# Teaching an antibody to grip a zinc finger CHCC-type domain

The target is a zinc finger CHCC-type domain-containing protein from Pseudomonadota.

Target sequence: MISDKKAKHETVQLDGDQLPAFCPNPAMPVWNTHPKVYLDVTKTGKATCPYCGTVYTLKPGAKVHSH

Starting antibody Fv, numbered sequentially along each chain: VH: EVQLQESGPGLVKPSETLSLTCTVSGFSLSNSPISWVRQPPGKGLEWLGVMEVGGGAYYNSVFKSRLTISKDNSKNQVSLKLSSVTAADTAVYYCARLRIYTTLIDYWGQGTLVTVSS VL: DIVLTQSPDSLAVSLGERATINCRASESLLVNGTNLLHWFQQKPGQPPKLLIYRASTRASGIPDRFSGSGSRTDFTLTISSLQAEDVAVYYCHQDREDPYTFGGGTKVEIK

Co-folded model of the target and the binder:
């Protein structure tokens, strides 16, 4: 089985209590030096960092507020 | 039980390097970033930097030229080095845990006083 | 840098009375509906302890006499009925933007 550290680094799954999403995130397994940017995962459940391409998602089953 | 403990020399001479170690237990450095914060005697708190899970570090720009943060996962240790110290660097130094995927400090070490004096 | 200005610098309050501590940020701390403003309590001779996070959420084990309120740039920590063990310095803290900064602190004493 291929252990894909790059795929793990490219997708970060968040619970609602870990919002707002931002990058670089200090819990990422791969170091990144780009400027901090906040990402909104609540609109579509997903957001991609414009600097490094890391994808942040809401945990499956997490509810997105419709208000 | 989450614990963080700072250790190192309590006295450092001017122009030399301050060197501290944070030893953690009750959690894994592979899951938790560690921040360093200091408090000069009788004064407020000053953020120094973060050791990321992946082994990178980022620093308060005021200290960036003098500051190195590193870790050794096998020893459960995060280290702080501050070079070219002056009396202004006398402070209690804390290491602190960040909640995963956040920058929220949720546990602090006991702190260790470092005095910079001739 | 985001400057956090606390007021007052010190506060003397009778036991059982309300203590109110203010924190003003030089920039909005609201990000995607969440205020990145936190409160820490530091008792004499101890490290800081997380009290309130994201403006209004009590940390685990914190009594309900502590509450936080406010949004964007204006925040308040309230101790509804001051107890003797609440004598401490209280700091606000922001982690919206590095350098992460602290307010200057508010010392709370028994009158």
């Amino acid at each position: 089985m291929i252990s894909d550290k790059k795929a793990k680094h490219e997708t970060v799954q968040l619970d609602g209590d870990q919002l707002p999403a931002f990058c670089p995130n200090p819990a990422m397994p791969v170091w990144n030096t780009h400027p901090k940017v906040y990402l909104d995962v609540t609109k579509t459940g997903k957001a991609t960092c414009p600097y490094c391409g890391t994808v942040y998602t809401l945990k499956p089953g997490a509810k997105v507020h419709s208000h | 039980e989450v614990q963080l403990q700072e250790s190192g020399p309590g006295l450092v001479k001017p122009s030399e390097t301050l060197s501290l170690t944070c030893t953690v237990s009750g959690f894994s450095l592979s899951n938790s970033p560690i921040s360093w914060v200091r408090q000069p005697p009788g004064k407020g708190l000053e953020w120094l930097g973060v050791m990321e899970v992946g082994g990178g570090a980022y620093y308060n720009s005021v200290f960036k030229s003098r500051l190195t943060i590193s870790k050794d996962n096998s020893k459960n240790q995060v280290s702080l080095k501050l070079s070219s110290v002056t009396a202004a660097d006398t402070a209690v130094y804390y290491c602190a845990r960040l909640r995963i995927y956040t920058t929220l400090i949720d546990y602090w070490g006991q702190g260790t006083l470092v005095t910079v004096s001739s | 840098d985001i400057v956090l200005t606390q007021s007052p610098d010190s506060l003397a309050v009778s036991l059982g009375e309300r203590a109110t501590i203010n924190c003003r940020a030089s920039e909005s701390l609201l990000v995607n509906g969440t205020n990145l403003l936190h409160w820490f309590q530091q008792k004499p001779g101890q490290p800081p302890k997380l009290l309130i996070y994201r403006a209004s959420t009590r940390a685990s084990g914190i009594p309900d006499r502590f509450s936080g309120s406010g949004s964007r740039t204006d925040f308040t920590l309230t101790i509804s009925s001051l107890q003797a063990e609440d004598v401490a310095v209280y700091y606000c803290h922001q982690d919206r933007e590095d350098p992460y900064t602290f307010g200057g602190g508010t010392k709370v004493e028994i009158k």

Every structure and outcome here was computed, not measured, so real binding may differ from what the models predict.

## VH G56M and Y101I

In this model, G56M with Y101I appeared to leave the binder worse at binding the target, so the running best stayed as it was. VH Gly56, in CDR-H2, only grazed the target's Trp31. VH Tyr101, in CDR-H3, did much more: it packed on Val12, Leu14, Gln18, Asn25 and Ala27, and its backbone hydrogen-bonded to Asn25. Neither new residue could be placed reliably. Isoleucine is nonpolar but has no aromatic ring, so it may have covered less of that surface.

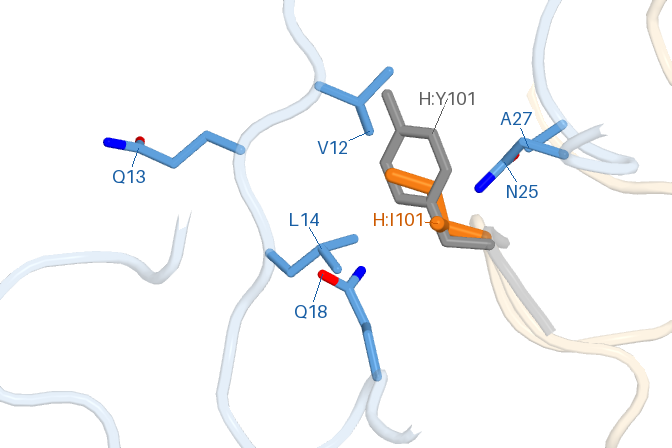
VH Y101I near target residues Val12, Leu14, Gln18, Asn25 and Ala27, with the old side chain in gray, the new one in orange and the target in blue. Throughout, dashed lines are the polar contacts of just the one model drawn; the text goes by what most predictions agree on, which may be fewer bonds.

## VH T103I and VL R96K

Regarding the target, the T103I/R96K variant was predicted to be a far worse binder than the running best, and it was dropped. VH Thr103, in CDR-H3, had packed on the target's Phe22 and Pro26. VL Arg96, in CDR-L3, had packed on Tyr38 while its backbone hydrogen-bonded to Lys36 and Tyr38. The model was unsure where either replacement would sit. Isoleucine is bulkier than threonine and may have crowded the site, though this pairing cannot separate the two mutations.

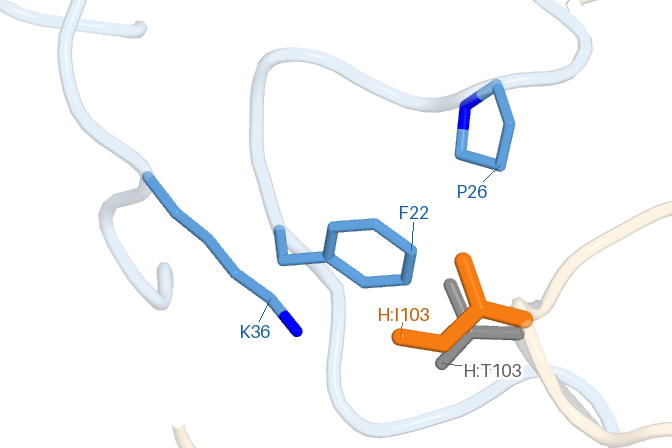
VH T103I laid onto the earlier design's pose, near target residues Phe22, Pro26 and Lys36.

## VH Y101T and T102S

Probably, Y101T with T102S left the binder binding the target far less tightly; the running best was kept. These neighbors sit in CDR-H3, where VH Tyr101 covered a broad patch from Val12 to Ala27 and VH Thr102 packed on the target's Gln18. Both replacements are smaller, and neither had a dependable predicted position. Lost contact area is a plausible cause, but the two changes cannot be told apart.

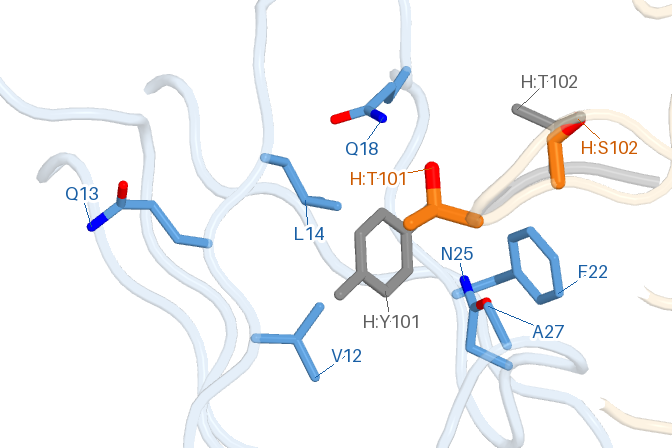
VH Y101T and T102S laid onto the earlier design's pose, near target residues Val12, Leu14, Gln18, Phe22, Asn25 and Ala27.

## VH A57E and T103E

One would expect the A57E/T103E variant, compared with the running best, to bind the target far more weakly, and it was not carried forward. VH Ala57, in CDR-H2, made only slight contact with the target's Trp31, whereas VH Thr103 packed on Phe22 and Pro26. The new contacts were too uncertain to read. Two negative charges were being offered to largely nonpolar surroundings, which may be why the model disfavored them.

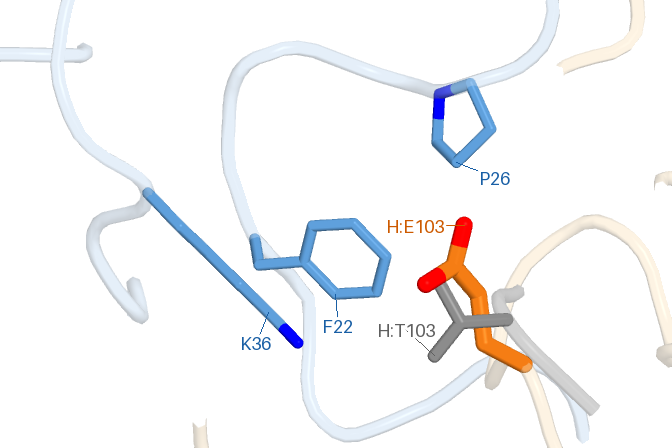
VH T103E near target residues Phe22, Pro26 and Lys36.

## VH A57F, I100Q and T102G

The interaction made by the A57F/I100Q/T102G variant was predicted to lose much of its strength against the running best, which remained in place. VH Ala57 and VH Ile100 had been minor players, the first brushing Trp31 and the second Gln18 and Ala27. VH Thr102 packed on Gln18, and glycine has no side chain with which to replace that contact. That may have contributed, but all three new residues were poorly resolved and any could share the blame.

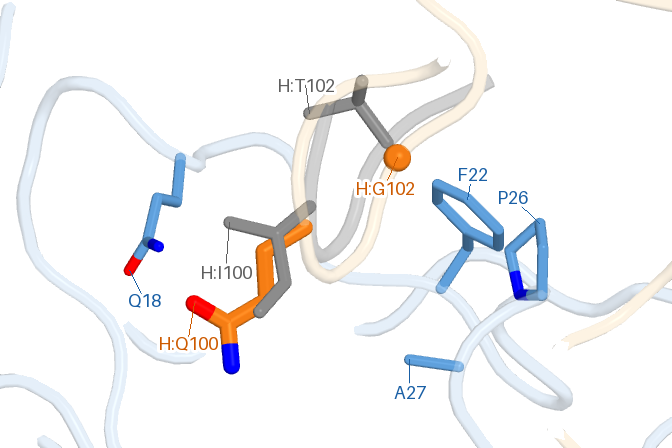
VH I100Q and T102G near target residues Gln18, Phe22, Pro26 and Ala27.

## VH T103W and VL D95T

In this model, T103W with D95T appeared to leave the binder far worse at binding the target, and the running best did not change. VH Thr103 packed on the target's Phe22 and Pro26; VL Asp95, in CDR-L3, hydrogen-bonded to Lys36 through its backbone. Neither replacement settled into a trustworthy position. Tryptophan is much larger than threonine, so crowding is again a reasonable suspicion, with D95T a possible contributor.

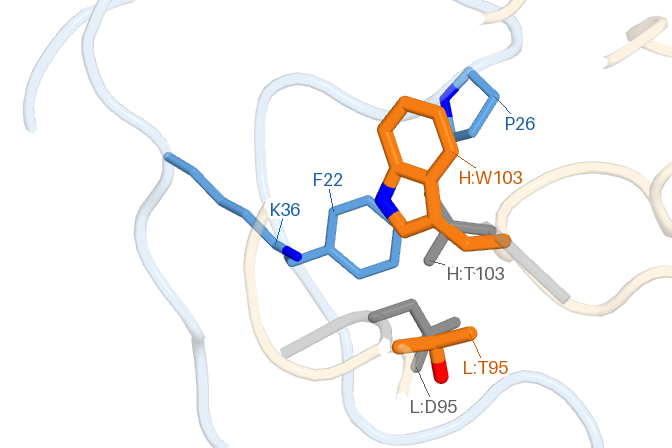
VH T103W and VL D95T near target residues Phe22, Pro26 and Lys36.

## VH Y58G and Y101T

Regarding the target, the Y58G/Y101T variant was predicted to be a far worse binder than the running best, and it was set aside. VH Tyr58, in CDR-H2, had no steady contact with the target, while VH Tyr101 packed on five target residues. No firm contacts could be assigned to either new side chain. The likelier source of trouble is therefore threonine at 101, which is too small to cover what tyrosine did, although Y58G was not tested alone.

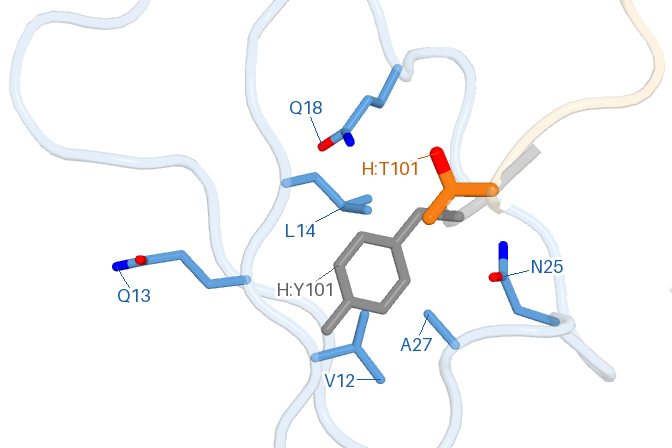
VH Y101T near target residues Val12, Leu14, Gln18, Asn25 and Ala27.

## VH Y58R and VL L36Y

Probably, Y58R with L36Y left the binder binding the target far less tightly, so neither mutation was kept. VH Tyr58 again had no steady contact to lose. VL Leu36, in CDR-L1, packed on the target's Pro20 and Tyr38. Tyrosine is larger and carries a polar hydroxyl, which may suit that nonpolar contact less well, but the modelled position was unreliable and Y58R could also have hurt.

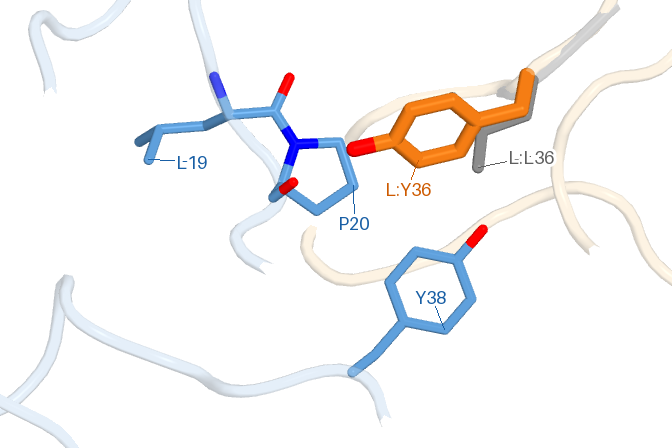
VL L36Y laid onto the earlier design's pose, near target residues Leu19, Pro20 and Tyr38.

## VH G54W and VL V31A

One would expect the G54W/V31A variant, compared with the running best, to bind the target far more weakly; the running best stood. VH Gly54, in CDR-H2, formed a backbone-to-backbone hydrogen bond with the target's Met28. VL Val31, in CDR-L1, packed on Pro20 and Tyr38. The model could not settle the new contacts. Tryptophan's bulk may have disturbed the close backbone pairing, while alanine offers less nonpolar surface than valine.

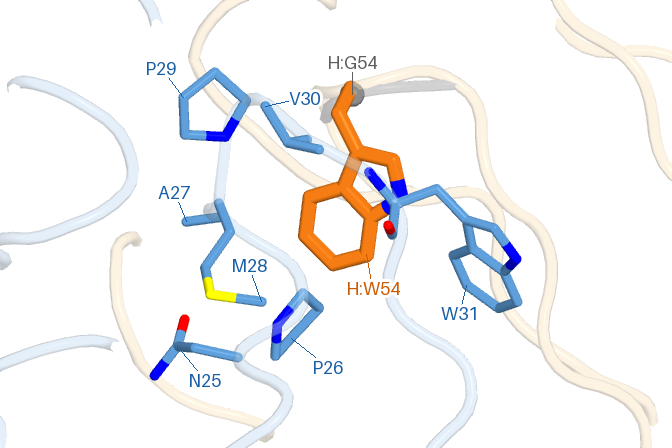
VH G54W laid onto the earlier design's pose, near target residues Pro26, Ala27, Met28, Pro29 and Trp31.

## VH E52S, Y58L and I100R

The interaction made by the E52S/Y58L/I100R variant was predicted to gain strength over the running best, and all three mutations were carried forward. In CDR-H2, VH Glu52 had packed on the target's Pro26; Ser52 packed on both Pro26 and Trp31. Residue 58 had no steady contact before or after. In CDR-H3, VH Ile100 had only grazed Gln18 and Ala27, whereas Arg100 made a backbone hydrogen bond to Gln18. Removing glutamate's charge beside nonpolar residues may have helped, but the gain belongs to the set.

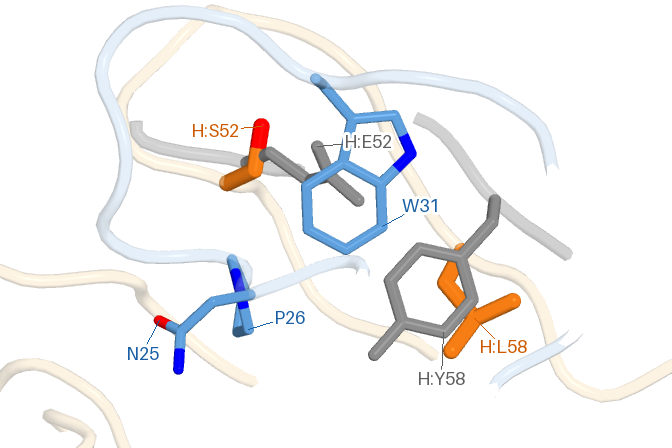
VH E52S and Y58L near target residues Asn25, Pro26 and Trp31.

## VH R99L, Y101T and VL V31E

In this model, R99L, Y101T and V31E together appeared to leave the binder far worse at binding the target, and they were discarded. VH Arg99, in CDR-H3, had formed a salt bridge with Asp17; Leu99 could only pack there. Thr101 kept packing on Leu14 and Ala27 and gained a hydrogen bond to Gln18, but lost the rest of tyrosine's contacts. VL Glu31 kept Tyr38 but lost Pro20. VH Val50 newly packed on Trp31, evidently without making up the difference. The combined loss of charge pairing and packing is a likely reason.

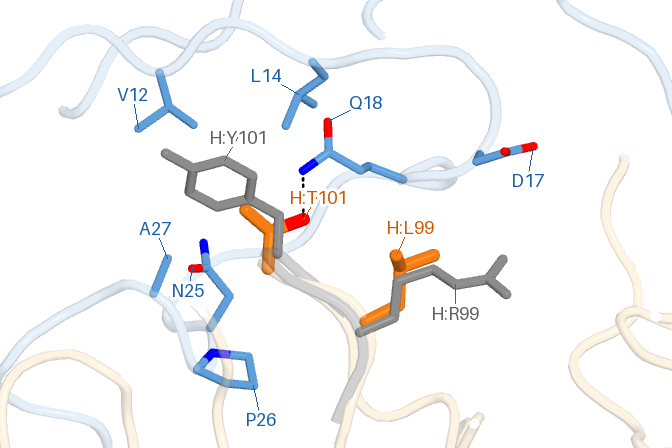
VH R99L and Y101T near target residues Val12, Leu14, Asp17, Gln18, Asn25 and Ala27.

## VH T102V and VL L36R

Regarding the target, the T102V/L36R variant was predicted to be a far worse binder than the running best, which was retained. VH Thr102 packed on Gln18, and VL Leu36 on Pro20 and Tyr38. Neither new side chain was placed with confidence. Arginine brings a positive charge to a nonpolar contact, a plausible penalty, while valine lacks threonine's hydroxyl. Their separate effects remain unknown.

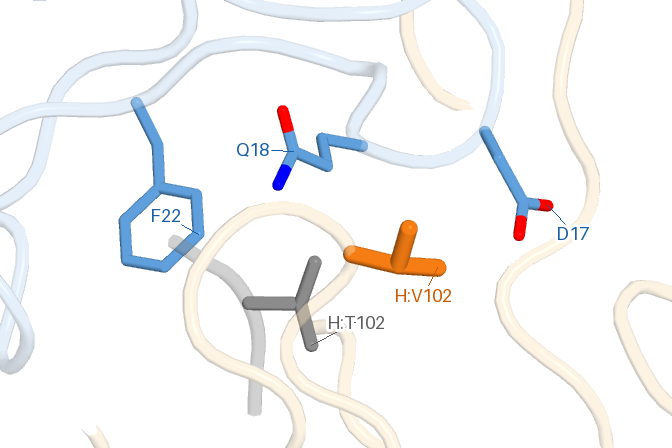
VH T102V laid onto the earlier design's pose, near target residues Asp17, Gln18 and Phe22.

## VH R99L and Y101N

Probably, R99L with Y101N left the binder binding the target just as tightly, and the running best was not replaced. Leu99 lost the salt bridge and hardly met Asp17. Asn101 packed on fewer residues, Leu14 and Gln18, but hydrogen-bonded to Gln18 and kept its backbone bond to Asn25. Elsewhere, VH Ser52 gained a hydrogen bond to the backbone of Met28, while VL Asn32 no longer packed on Asp40. The new polar contacts may have offset the lost ones.

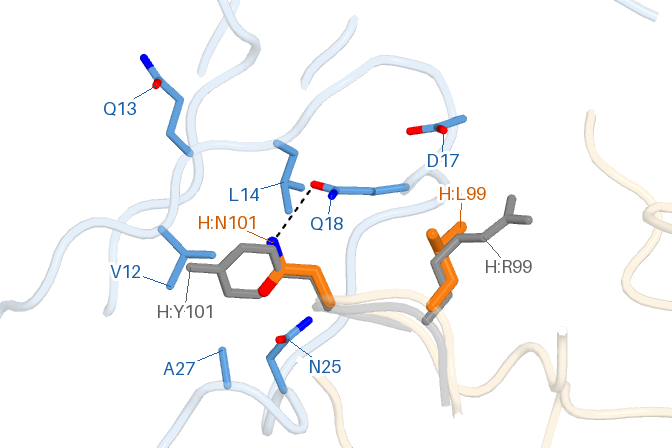
VH R99L and Y101N near target residues Leu14, Asp17, Gln18, Asn25 and Ala27.

## VL N32L and T34I

One would expect the N32L/T34I variant, compared with the running best, to bind the target more tightly, and it became the new running best. Both residues lie in CDR-L1. Leu32 gave up asparagine's hydrogen bond to the backbone of Leu39 but packed on Tyr38, Leu39 and Asp40. Ile34 packed on Leu19 as well as Pro20. Greater nonpolar contact is a likely reason. CDR-H2 also gained contacts with Ala27, Met28 and Trp31, although VH Tyr101 lost its contacts with Asn25.

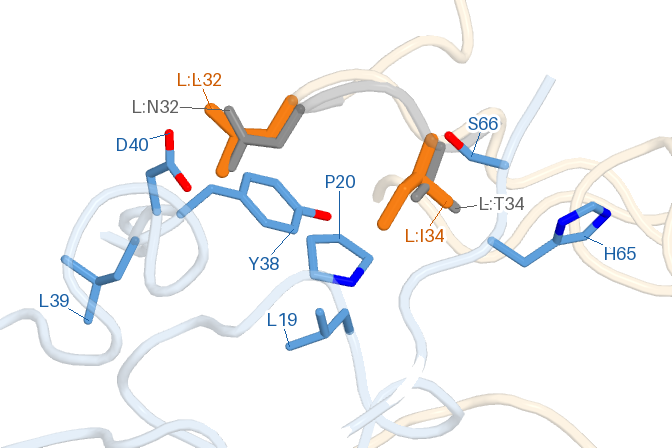
VL N32L and T34I near target residues Leu19, Pro20, Tyr38, Leu39 and Asp40.

## VH V53A and VL R96K

The interaction made by the V53A/R96K variant was predicted to gain strength over the running best, and both mutations were adopted. Yet the listed contacts did not change. VH residue 53, in CDR-H2, kept its backbone pairing with Pro26 and its packing on Ala27; VL residue 96 kept its backbone hydrogen bonds to Lys36 and Tyr38. The contacts therefore do not explain the gain. They do show that lysine, like arginine, can preserve this backbone arrangement.

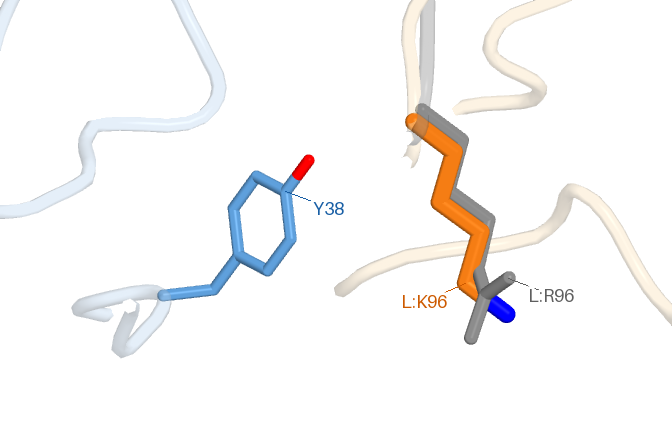
VL R96K near target residue Tyr38.

## VH T102D and VL I34L

In this model, T102D with I34L appeared to leave the binder worse at binding the target, and the running best was kept. Asp102 made only faint contact with Gln18, Phe22 and Pro26, where threonine had packed firmly on Gln18. Leu34 kept Leu19 and Pro20 and added Ser66. VH Arg99 and VL Leu32 also gained contacts. With the light chain holding its ground, the charged aspartate is the likelier liability, though that remains an inference.

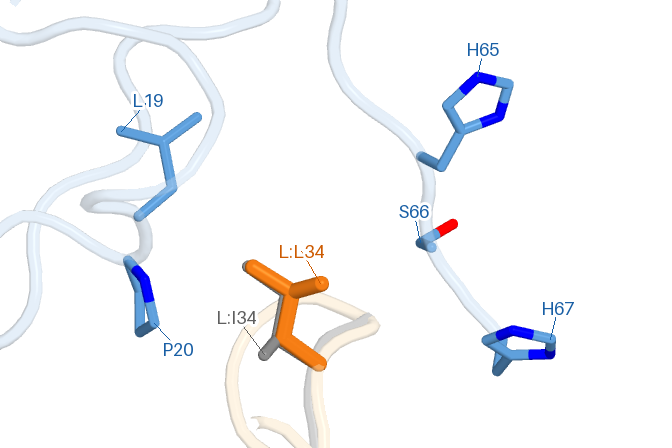
VL I34L near target residues Leu19, Pro20, His65, Ser66 and His67.

## VH S52Y and A53P

Regarding the target, the S52Y/A53P variant was predicted to be a far worse binder than the running best, and it went no further. Tyr52 kept Pro26 but lost Trp31 and the hydrogen bond to the backbone of Met28. Pro53 lost the backbone pairing with Pro26 and the packing on Ala27. Nearby, VH Val50, Gly54 and Gly56 also lost contacts, outweighing new ones from VH Tyr101 to Gln18 and Asn25. Proline's limited capacity for backbone hydrogen bonding probably contributed.

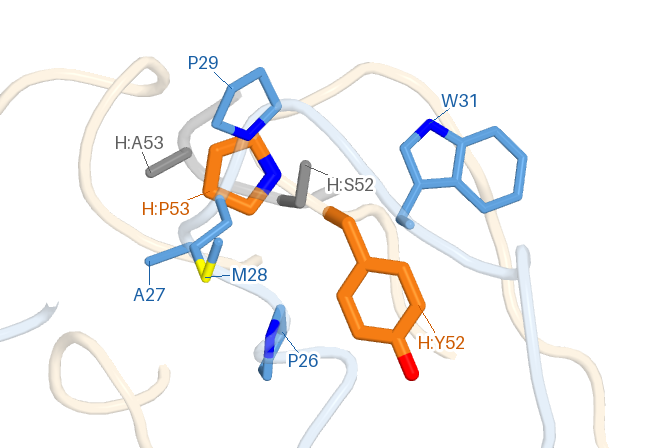
VH S52Y and A53P near target residues Pro26, Ala27, Met28, Pro29 and Trp31.

## VH A53V, R100K and VL I34T

Probably, A53V, R100K and I34T together left the binder binding the target less tightly, so the running best stood. Val53 and Lys100 reproduced the contacts of the residues they replaced. Thr34 kept Pro20 but lost Leu19, and a new salt bridge from VL Arg54 to Asp17 did not compensate. The smaller nonpolar surface of threonine is the clearest candidate, without excluding the other two changes.

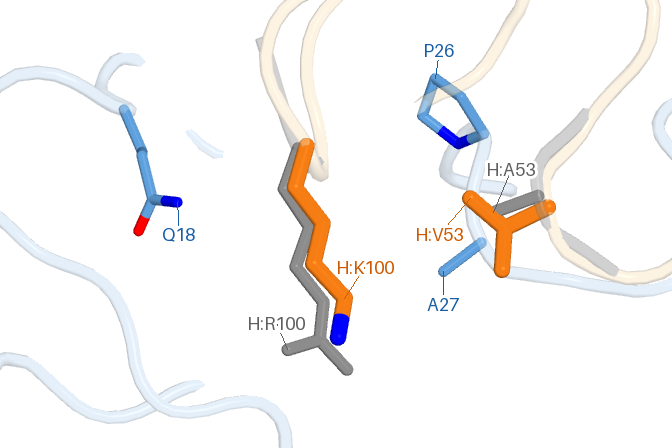
VH A53V and R100K near target residues Gln18, Pro26 and Ala27.

## The final design

The overall best was the V53A/R96K variant, which also carried E52S, Y58L, I100R, N32L and T34I. It was predicted to bind far better than the starting design.

Final antibody Fv: VH: EVQLQESGPGLVKPSETLSLTCTVSGFSLSNSPISWVRQPPGKGLEWLGVMSAGGGALYNSVFKSRLTISKDNSKNQVSLKLSSVTAADTAVYYCARLRRYTTLIDYWGQGTLVTVSS VL: DIVLTQSPDSLAVSLGERATINCRASESLLVLGINLLHWFQQKPGQPPKLLIYRASTRASGIPDRFSGSGSRTDFTLTISSLQAEDVAVYYCHQDKEDPYTFGGGTKVEIK

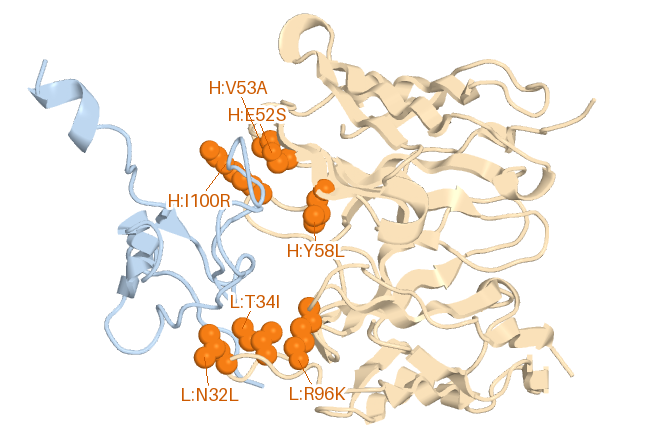
The whole final complex, with the target in pale blue, the binder in pale orange and the side chains that differ from the start as orange spheres.

## What this target wants from a binder

The predictions favor a nonpolar CDR-L1 against Pro20, Tyr38 and their neighbors: valine at VL 31, leucine at 32 and 36, and isoleucine at 34. Polar, charged or smaller replacements there appeared only in losing variants, always alongside other changes.

In CDR-H2, they favor small residues that let the backbone pair with the target's Pro26 to Pro29 stretch: serine at VH 52, alanine at 53 and glycine at 54. Bulk at 52 or 54, or proline at 53, is best avoided.

In CDR-H3, threonine at VH 102 and 103 outlasted every substitute tried, and larger residues at 103 look especially risky. Tyrosine at 101 provides broad packing. Threonine there always accompanied large predicted losses, but asparagine held even alongside R99L, so the ring is helpful rather than proven essential. That same result leaves the value of the Arg99 salt bridge to Asp17 open. Arginine at 100 is favored, though its benefit was never isolated.

At VL 96, lysine is favored, with its backbone holding Lys36 and Tyr38. Since nearly all these mutations were tested in company, each preference is best treated as a hypothesis to test singly.